The target is a DUF1642 domain-containing protein from Bacillus.

Target sequence: MYYIEGERHMKKIKIPYFVAIKIQEAKQSVTSTVDVLNNVYKESQDNEELKSWLKIGGNSVKLFIAVEEDYDVEYMDIFGAIEKLEAGYICCCIQEGTNKYCRFNSERGIYEYWHKEKNTHVDEWEKIDTDSLENLKTGWYVVPKQCAEKMFKSETV

Starting binder: MSKRIEDEFERFSELMKNAEDLSEEEIVDIMRRYVRLWKESGGDEEDYFEKMDRFIDDFFEKIAKKR

Co-folded model of the target and the binder:
């Protein structure tokens, strides 16, 4: 039996999904807090979205706490995602362990998935119908702009 | 924010000005004490996070460049 002091009702800190992934990656090779933090900060030298997130006030402390303790991952619902998609952001929905990257194509007035077609030489954006999009009710996050540029612009030849 | 917590934050800020004199483990221990104080205050002090954040960021960014 252990005593739970006045801290049992403390809320877990919340971090973006891409930060949680960088923490998990950093923990694969080292175990100490110092070494994990050094790995994350070393990664940030070549990762502009991580660097930008760390410069936002409070986020280095959130990183420290997330390495030391438990945390929650920030997700938005489909309504928040639609707002961001229509504002020109690329969003990702994580459903059943699968990343679904979406955008709003304002020129065509449609929502699109990033699709990798094994039978063709080209990965491309493919139209999704609104009903299919709305079934992805939670698990959405905004893909940082620099990460999106790296992932989707580098796919063009 | 209580006066005791404000005094401890100012002490942390002063220690971090001389971070080159502190080992990596000393910096982590200082941060653990800060987190405990933040939890003791009920976790409402986002401003504490912002003030301490810059010191942590500067310290580990500098060390990451050297390693």
């Amino acid at each position: 039996m252990y005593y739970i002091e006045g801290e049992r009702h403390m809320k877990k800190i919340k971090i973006p999904y891409f930060v949680a992934i960088k923490i998990q990656e950093a923990k694969q090779s080292v175990t100490s807090t110092v070494d994990v933090l050094n790995n994350v900060y070393k990664e940030s030298q070549d990762n502009e979205e991580l660097k930008s997130w760390l410069k936002i006030g409070g986020n280095s402390v959130k990183l420290f706490i997330a390495v030391e303790e438990d945390y929650d991952v920030e997700y938005m619902d489909i309504f928040g995602a639609i707002e961001k998609l229509e504002a020109g952001y690329i969003c990702c929905c994580i459903q059943e362990g699968t990343n679904k990257y979406c955008r709003f194509n304002s020129e065509r007035g449609i929502y699109e998935y990033w699709h990798k077609e094994k039978n063709t030489h080209v990965d491309e954006w493919e139209k999704i119908d609104t009903d299919s999009l709305e079934n992805l009710k939670t698990g959405w996050y905004v893909v940082p702009k620099q990460c999106a540029e790296k992932m989707f612009k580098s796919e063009t030849v | 924010m209580s006066k005791r917590i404000e005094d401890e934050f100012e002490r942390f800020s002063e220690l971090m000005k001389n971070a080159e004199d502190l080992s990596e483990e000393e910096i982590v221990d200082i941060m653990r004490r800060y987190v405990r104080l933040w939890k003791e205050s009920g976790g409402d002090e986002e401003d504490y996070f912002e003030k301490m954040d810059r010191f942590i960021d500067d310290f580990f960014e500098k060390i990451a460049k050297k390693r």

All structures and binding outcomes here are computed predictions rather than laboratory measurements.

Does I63T cost us any predicted binding? No, it holds about level. Isoleucine at this position in the binder's third helix only grazes the target's N38, and the smaller, more polar threonine does the same. The starting design remains the baseline.

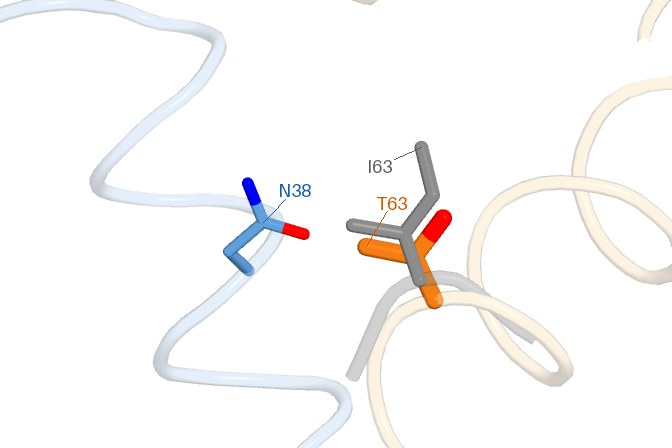
I63T beside the target's N38, with the old side chain in gray, the new one in orange and target residues in blue. Dashes in these pictures mark polar contacts in a single prediction; only those that persist from model to model count as bonds in the text.

What is the expected outcome of V28F? Probably weaker binding, so it is dropped. In the binder's second helix, valine rests against the target's V34 and F64. Phenylalanine also reaches T33 and L37, but the binder's E24, R32 and M52 lose their packing on V34, F64 and V61, respectively. The ring may gain its reach by crowding its neighbors.

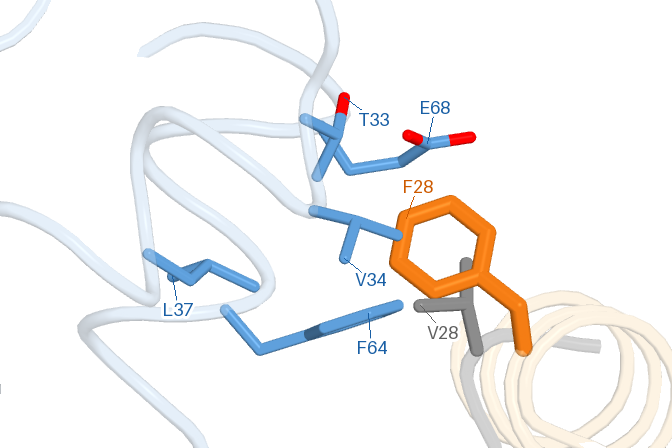
V28F with the target's T33, V34, L37, F64 and E68.

Is E50D positive, negative or null for predicted affinity? Null, most likely, and the baseline stays. Both acids, on the third helix, merely brush the target's loop glycines G57 and G58, so shortening the side chain gives up little.

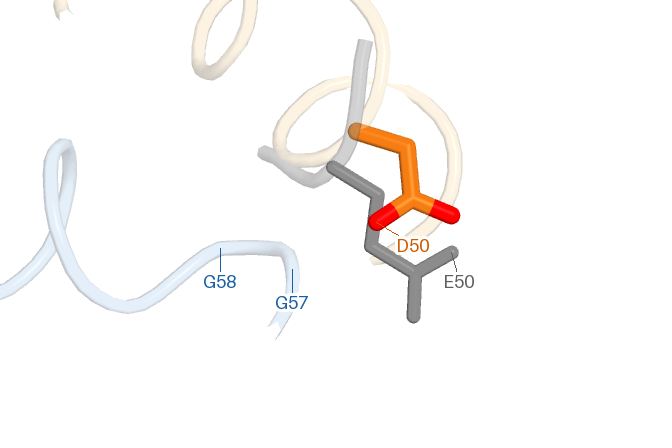
E50D near the target's G57 and G58.

Is E61N worth pursuing? Not for binding, which is predicted to stay about the same. The third-helix glutamate hardly meets the target's Y41, whereas asparagine lies against it and hydrogen-bonds to the target's Q45. These new contacts bring no clear benefit.

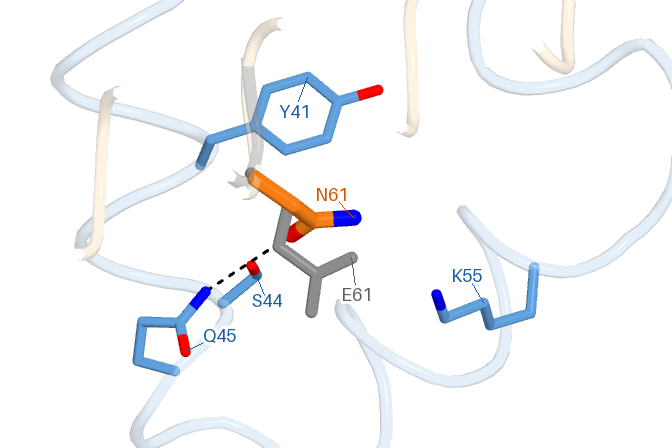
E61N with the target's Y41, S44, Q45 and K55.

Does F60N cost us anything? Yes, predicted binding falls, and the candidate is set aside. The third-helix phenylalanine covers the target's L37, N38 and Y41, while asparagine retains only Y41. The binder's D53 also loses its hydrogen bond to the backbone of the target's N59. A polar amide is probably a poor cover for this largely hydrophobic patch.

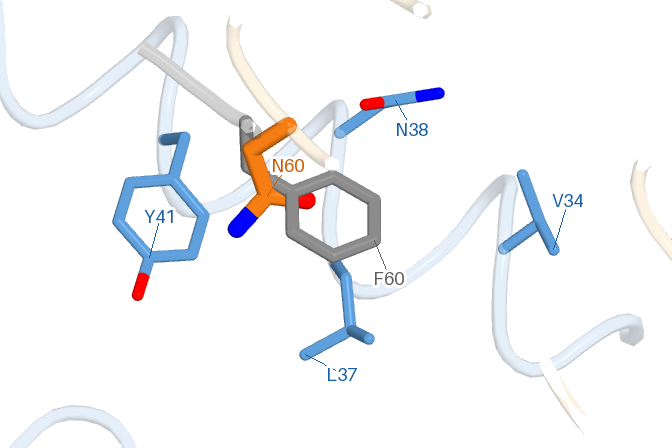
F60N with the target's V34, L37, N38 and Y41.

What should we expect from R32Y? Much weaker predicted binding, so arginine stays. From the second helix, it leans on the target's F64 and forms a salt bridge with E68. Neutral tyrosine cannot make that bridge, and the binder can no longer be placed reliably on the target.

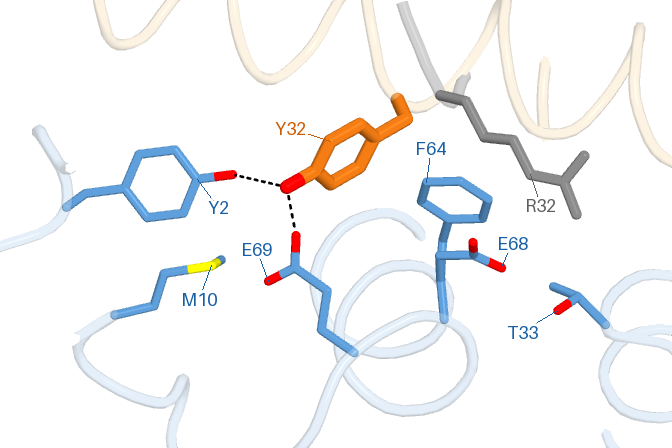
R32Y with the target's Y2, M10, T33, F64, E68 and E69.

How does R67Q rate for predicted affinity? Roughly null, leaving the baseline unchanged. The arginine at the binder's tail forms a salt bridge with the target's D35 and touches N38, while glutamine finds no lasting partner. This bridge seems dispensable, though a new hydrogen bond from the binder's E24 to the target's N38 may partly compensate.

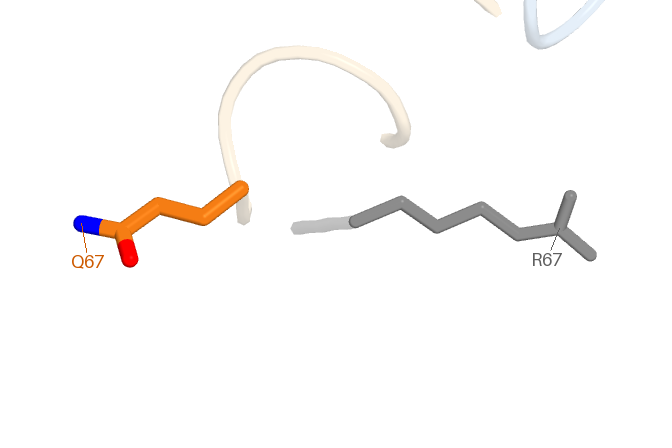
R67Q, with the old binder laid onto the new pose and no target residue near enough to draw.

Is R32I a candidate to pursue? No, it is predicted to bind far worse. Isoleucine is hydrophobic enough to suit the target's F64, but lacks the reach and charge to pair with E68. As with tyrosine, no dependable binding arrangement emerges, suggesting that this position needs a long, positive side chain.

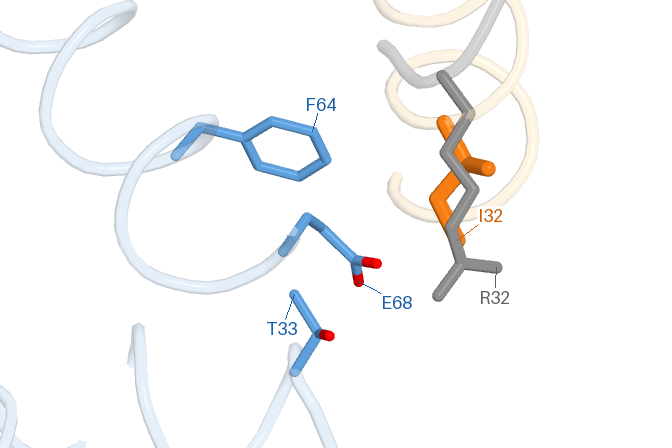
R32I with the target's T33, F64 and E68.

Is there a price for F60V? Apparently not: predicted binding holds, and the baseline stays. Like asparagine, valine gives up the target's L37 and N38 and keeps Y41. Its better showing may reflect its nonpolar character, or a new contact between the binder's I63 and the target's V34.

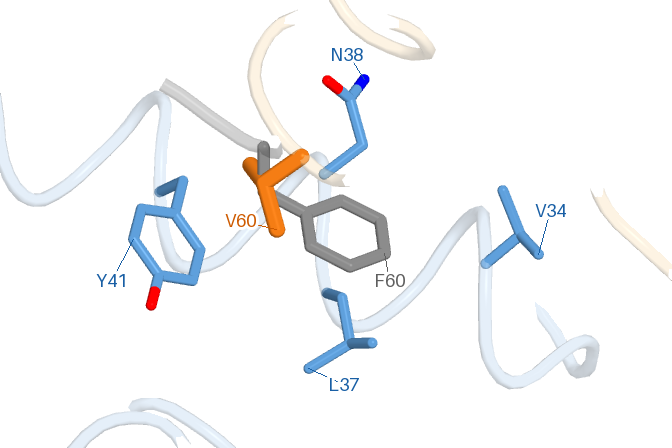
F60V with the target's V34, L37, N38 and Y41.

What is the expected outcome of G42T? Probably diminished binding, so glycine is kept. It sits in a binder loop, just within reach of the target's M10, and threonine makes no consistent contact. The binder shifts, its F49 and M52 leaving the target's V61 and its R32 leaving F64. The loop may need a backbone shape that glycine adopts more easily.

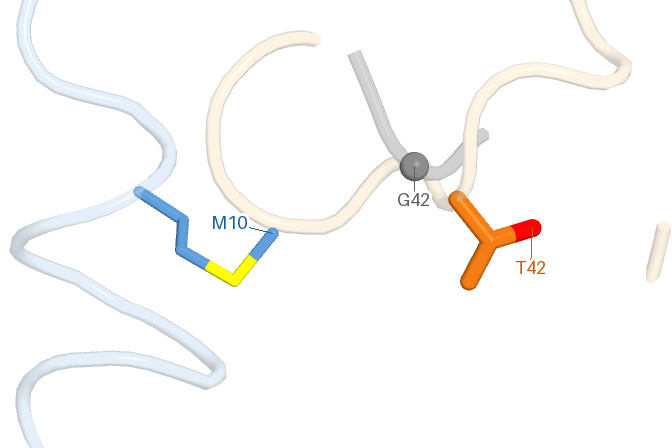
G42T near the target's M10.

Is M52I positive, negative or null? Positive for predicted affinity, and it becomes the new baseline. Both residues meet the target's V61 from the third helix. The binder's F49 gains contact with the target's G58, while its D53 loses backbone hydrogen bonds to N59 and S60. The stiffer, branched isoleucine may fit V61 better, but the contacts alone do not explain the gain.

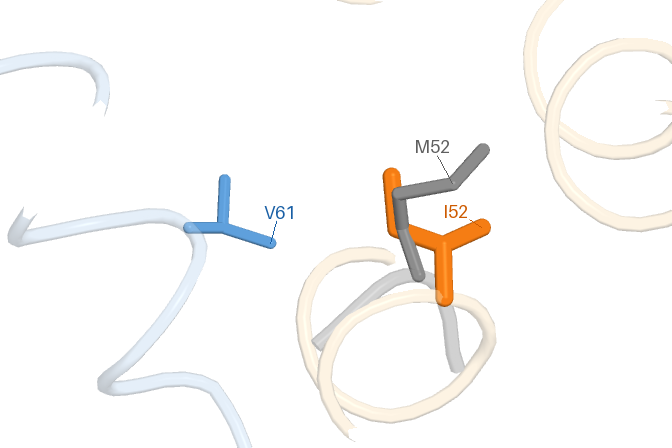
M52I against the target's V61.

Is D53E worth pursuing on this baseline? No, it is predicted to bind worse. The third-helix aspartate nestles against the target's G57 and G58 and hydrogen-bonds to the G58 backbone. Glutamate keeps that bond but trades packing against G58 for V61. The binder moves, parting its R32 from the target's F64 and its F49 from I65. The extra carbon probably makes the acid too long for this loop.

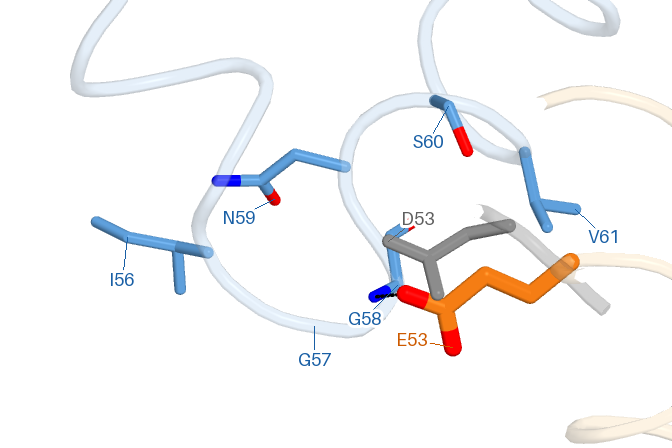
D53E with the target's I56, G57, G58, N59, S60 and V61.

Does F60L cost us any binding? No, a gain is predicted, and the mutation joins M52I in the baseline. Leucine lets go of the target's N38 but holds L37 and Y41. The binder resettles: its D53 gains hydrogen bonds to the backbone of the target's S60 and V61, and its I56 meets V61, although its V28 and W38 lose some packing. Leucine may cover the hydrophobic patch while letting the helix sit more comfortably.

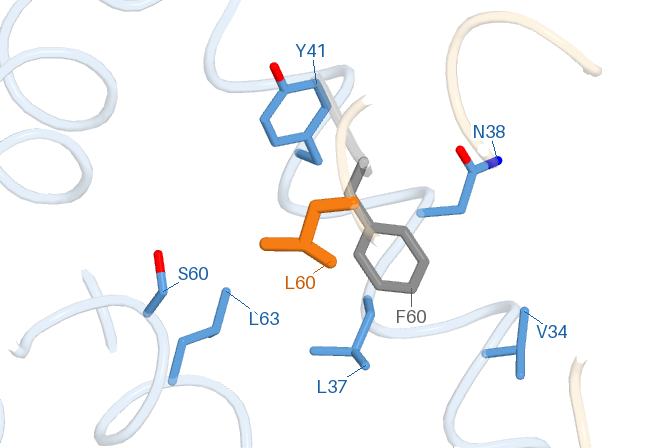
F60L with the target's V34, L37, N38, Y41, S60 and L63.

What can we expect from L60D? A large drop in predicted binding, so leucine stays. Aspartate touches and hydrogen-bonds to the target's Y41 but abandons L37. The binder shifts, its I56 coming off the target's F64 and its A64 off Y41. Placing a charge on this greasy patch probably costs far more than the hydrogen bond returns.

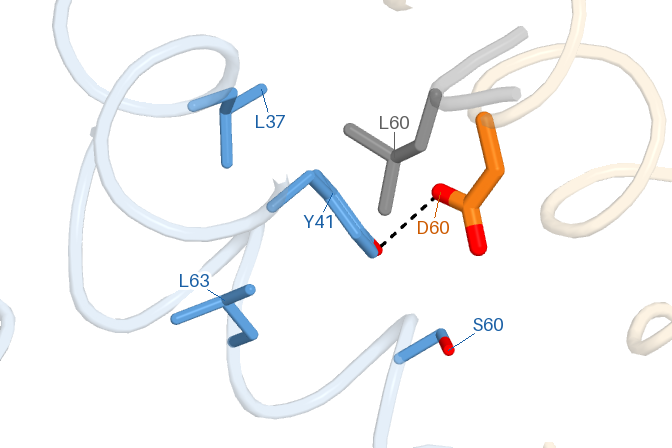
L60D with the target's L37, Y41, S60 and L63.

How does K39R rate for predicted affinity? Null, most likely, and it is not carried forward. The second-helix lysine forms a salt bridge with the target's E69. Arginine preserves it, adding contact with the target's I65 and a hydrogen bond to the K11 backbone, while the binder's I52 loses V61. Either positive side chain seems to serve.

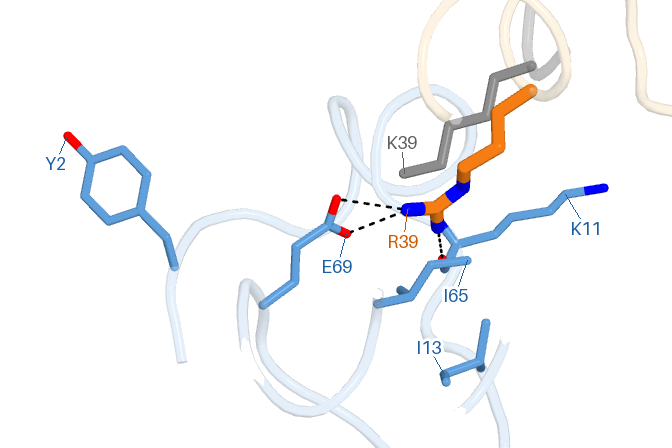
K39R with the target's Y2, K11, I13, I65 and E69.

Is I56V worth pursuing? Yes, it is predicted to bind better and enters the baseline. Valine, one carbon smaller, keeps isoleucine's contacts with the target's S60, V61 and F64. On either side of it along the third helix, the binder's F49 gains the target's K62 and its I63 gains V34. Less bulk in the middle may let the helix lie closer.

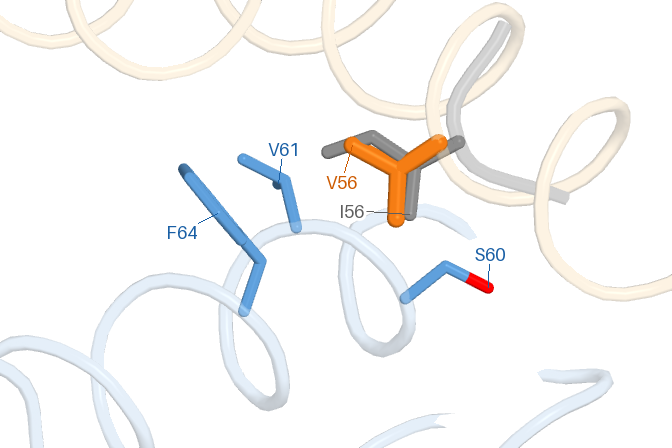
I56V with the target's S60, V61 and F64.

Does M31L cost us anything? No, predicted binding is about the same, and the baseline stays. Methionine and leucine both rest on the target's F64 from the second helix, so either hydrophobic residue appears adequate, even though the binder's F59 loses touch with the target's V34.

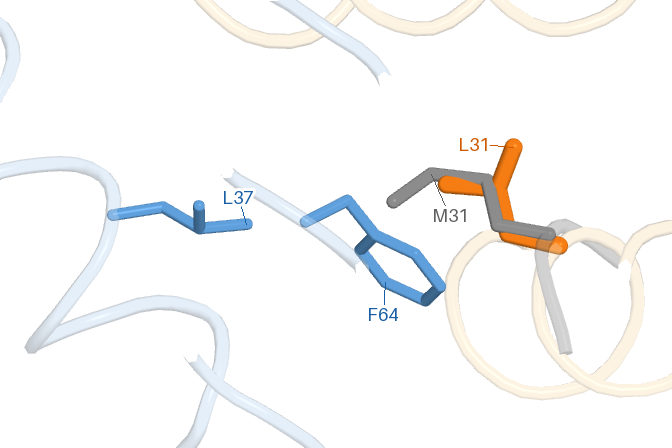
M31L with the target's L37 and F64.

Which design comes out best overall? The one carrying M52I, I56V and F60L, which is predicted to bind far better than the starting design, with a confidently modelled interface.

Final binder: MSKRIEDEFERFSELMKNAEDLSEEEIVDIMRRYVRLWKESGGDEEDYFEKIDRFVDDFLEKIAKKR

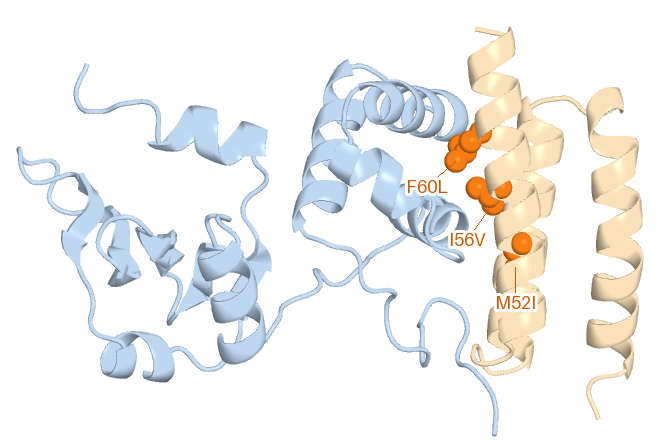
The final complex, with the target in pale blue, the binder in pale orange and the side chains that differ from the start as orange spheres.

What does this target want from a binder? The predictions favor a hydrophobic face of well-fitted, mostly mid-sized side chains. The binder's V28, M31 and V35 gather around the target's F64, while its F49, I52 and V56 cover V61. Binder position 60, against the target's L37 and Y41, does best with leucine and tolerates phenylalanine or valine.

Around that core, the predictions favor arginine at binder position 32 for the target's E68, lysine or arginine at 39 for E69, and a short aspartate at 53 for the backbone around G58 to V61. Binder positions 50, 61, 63 and 67 tolerate the mutations tried. The changes to avoid are an aromatic ring at 28, loss of the arginine at 32, threonine for the loop glycine at 42, a longer acid at 53, and a polar or charged residue at 60.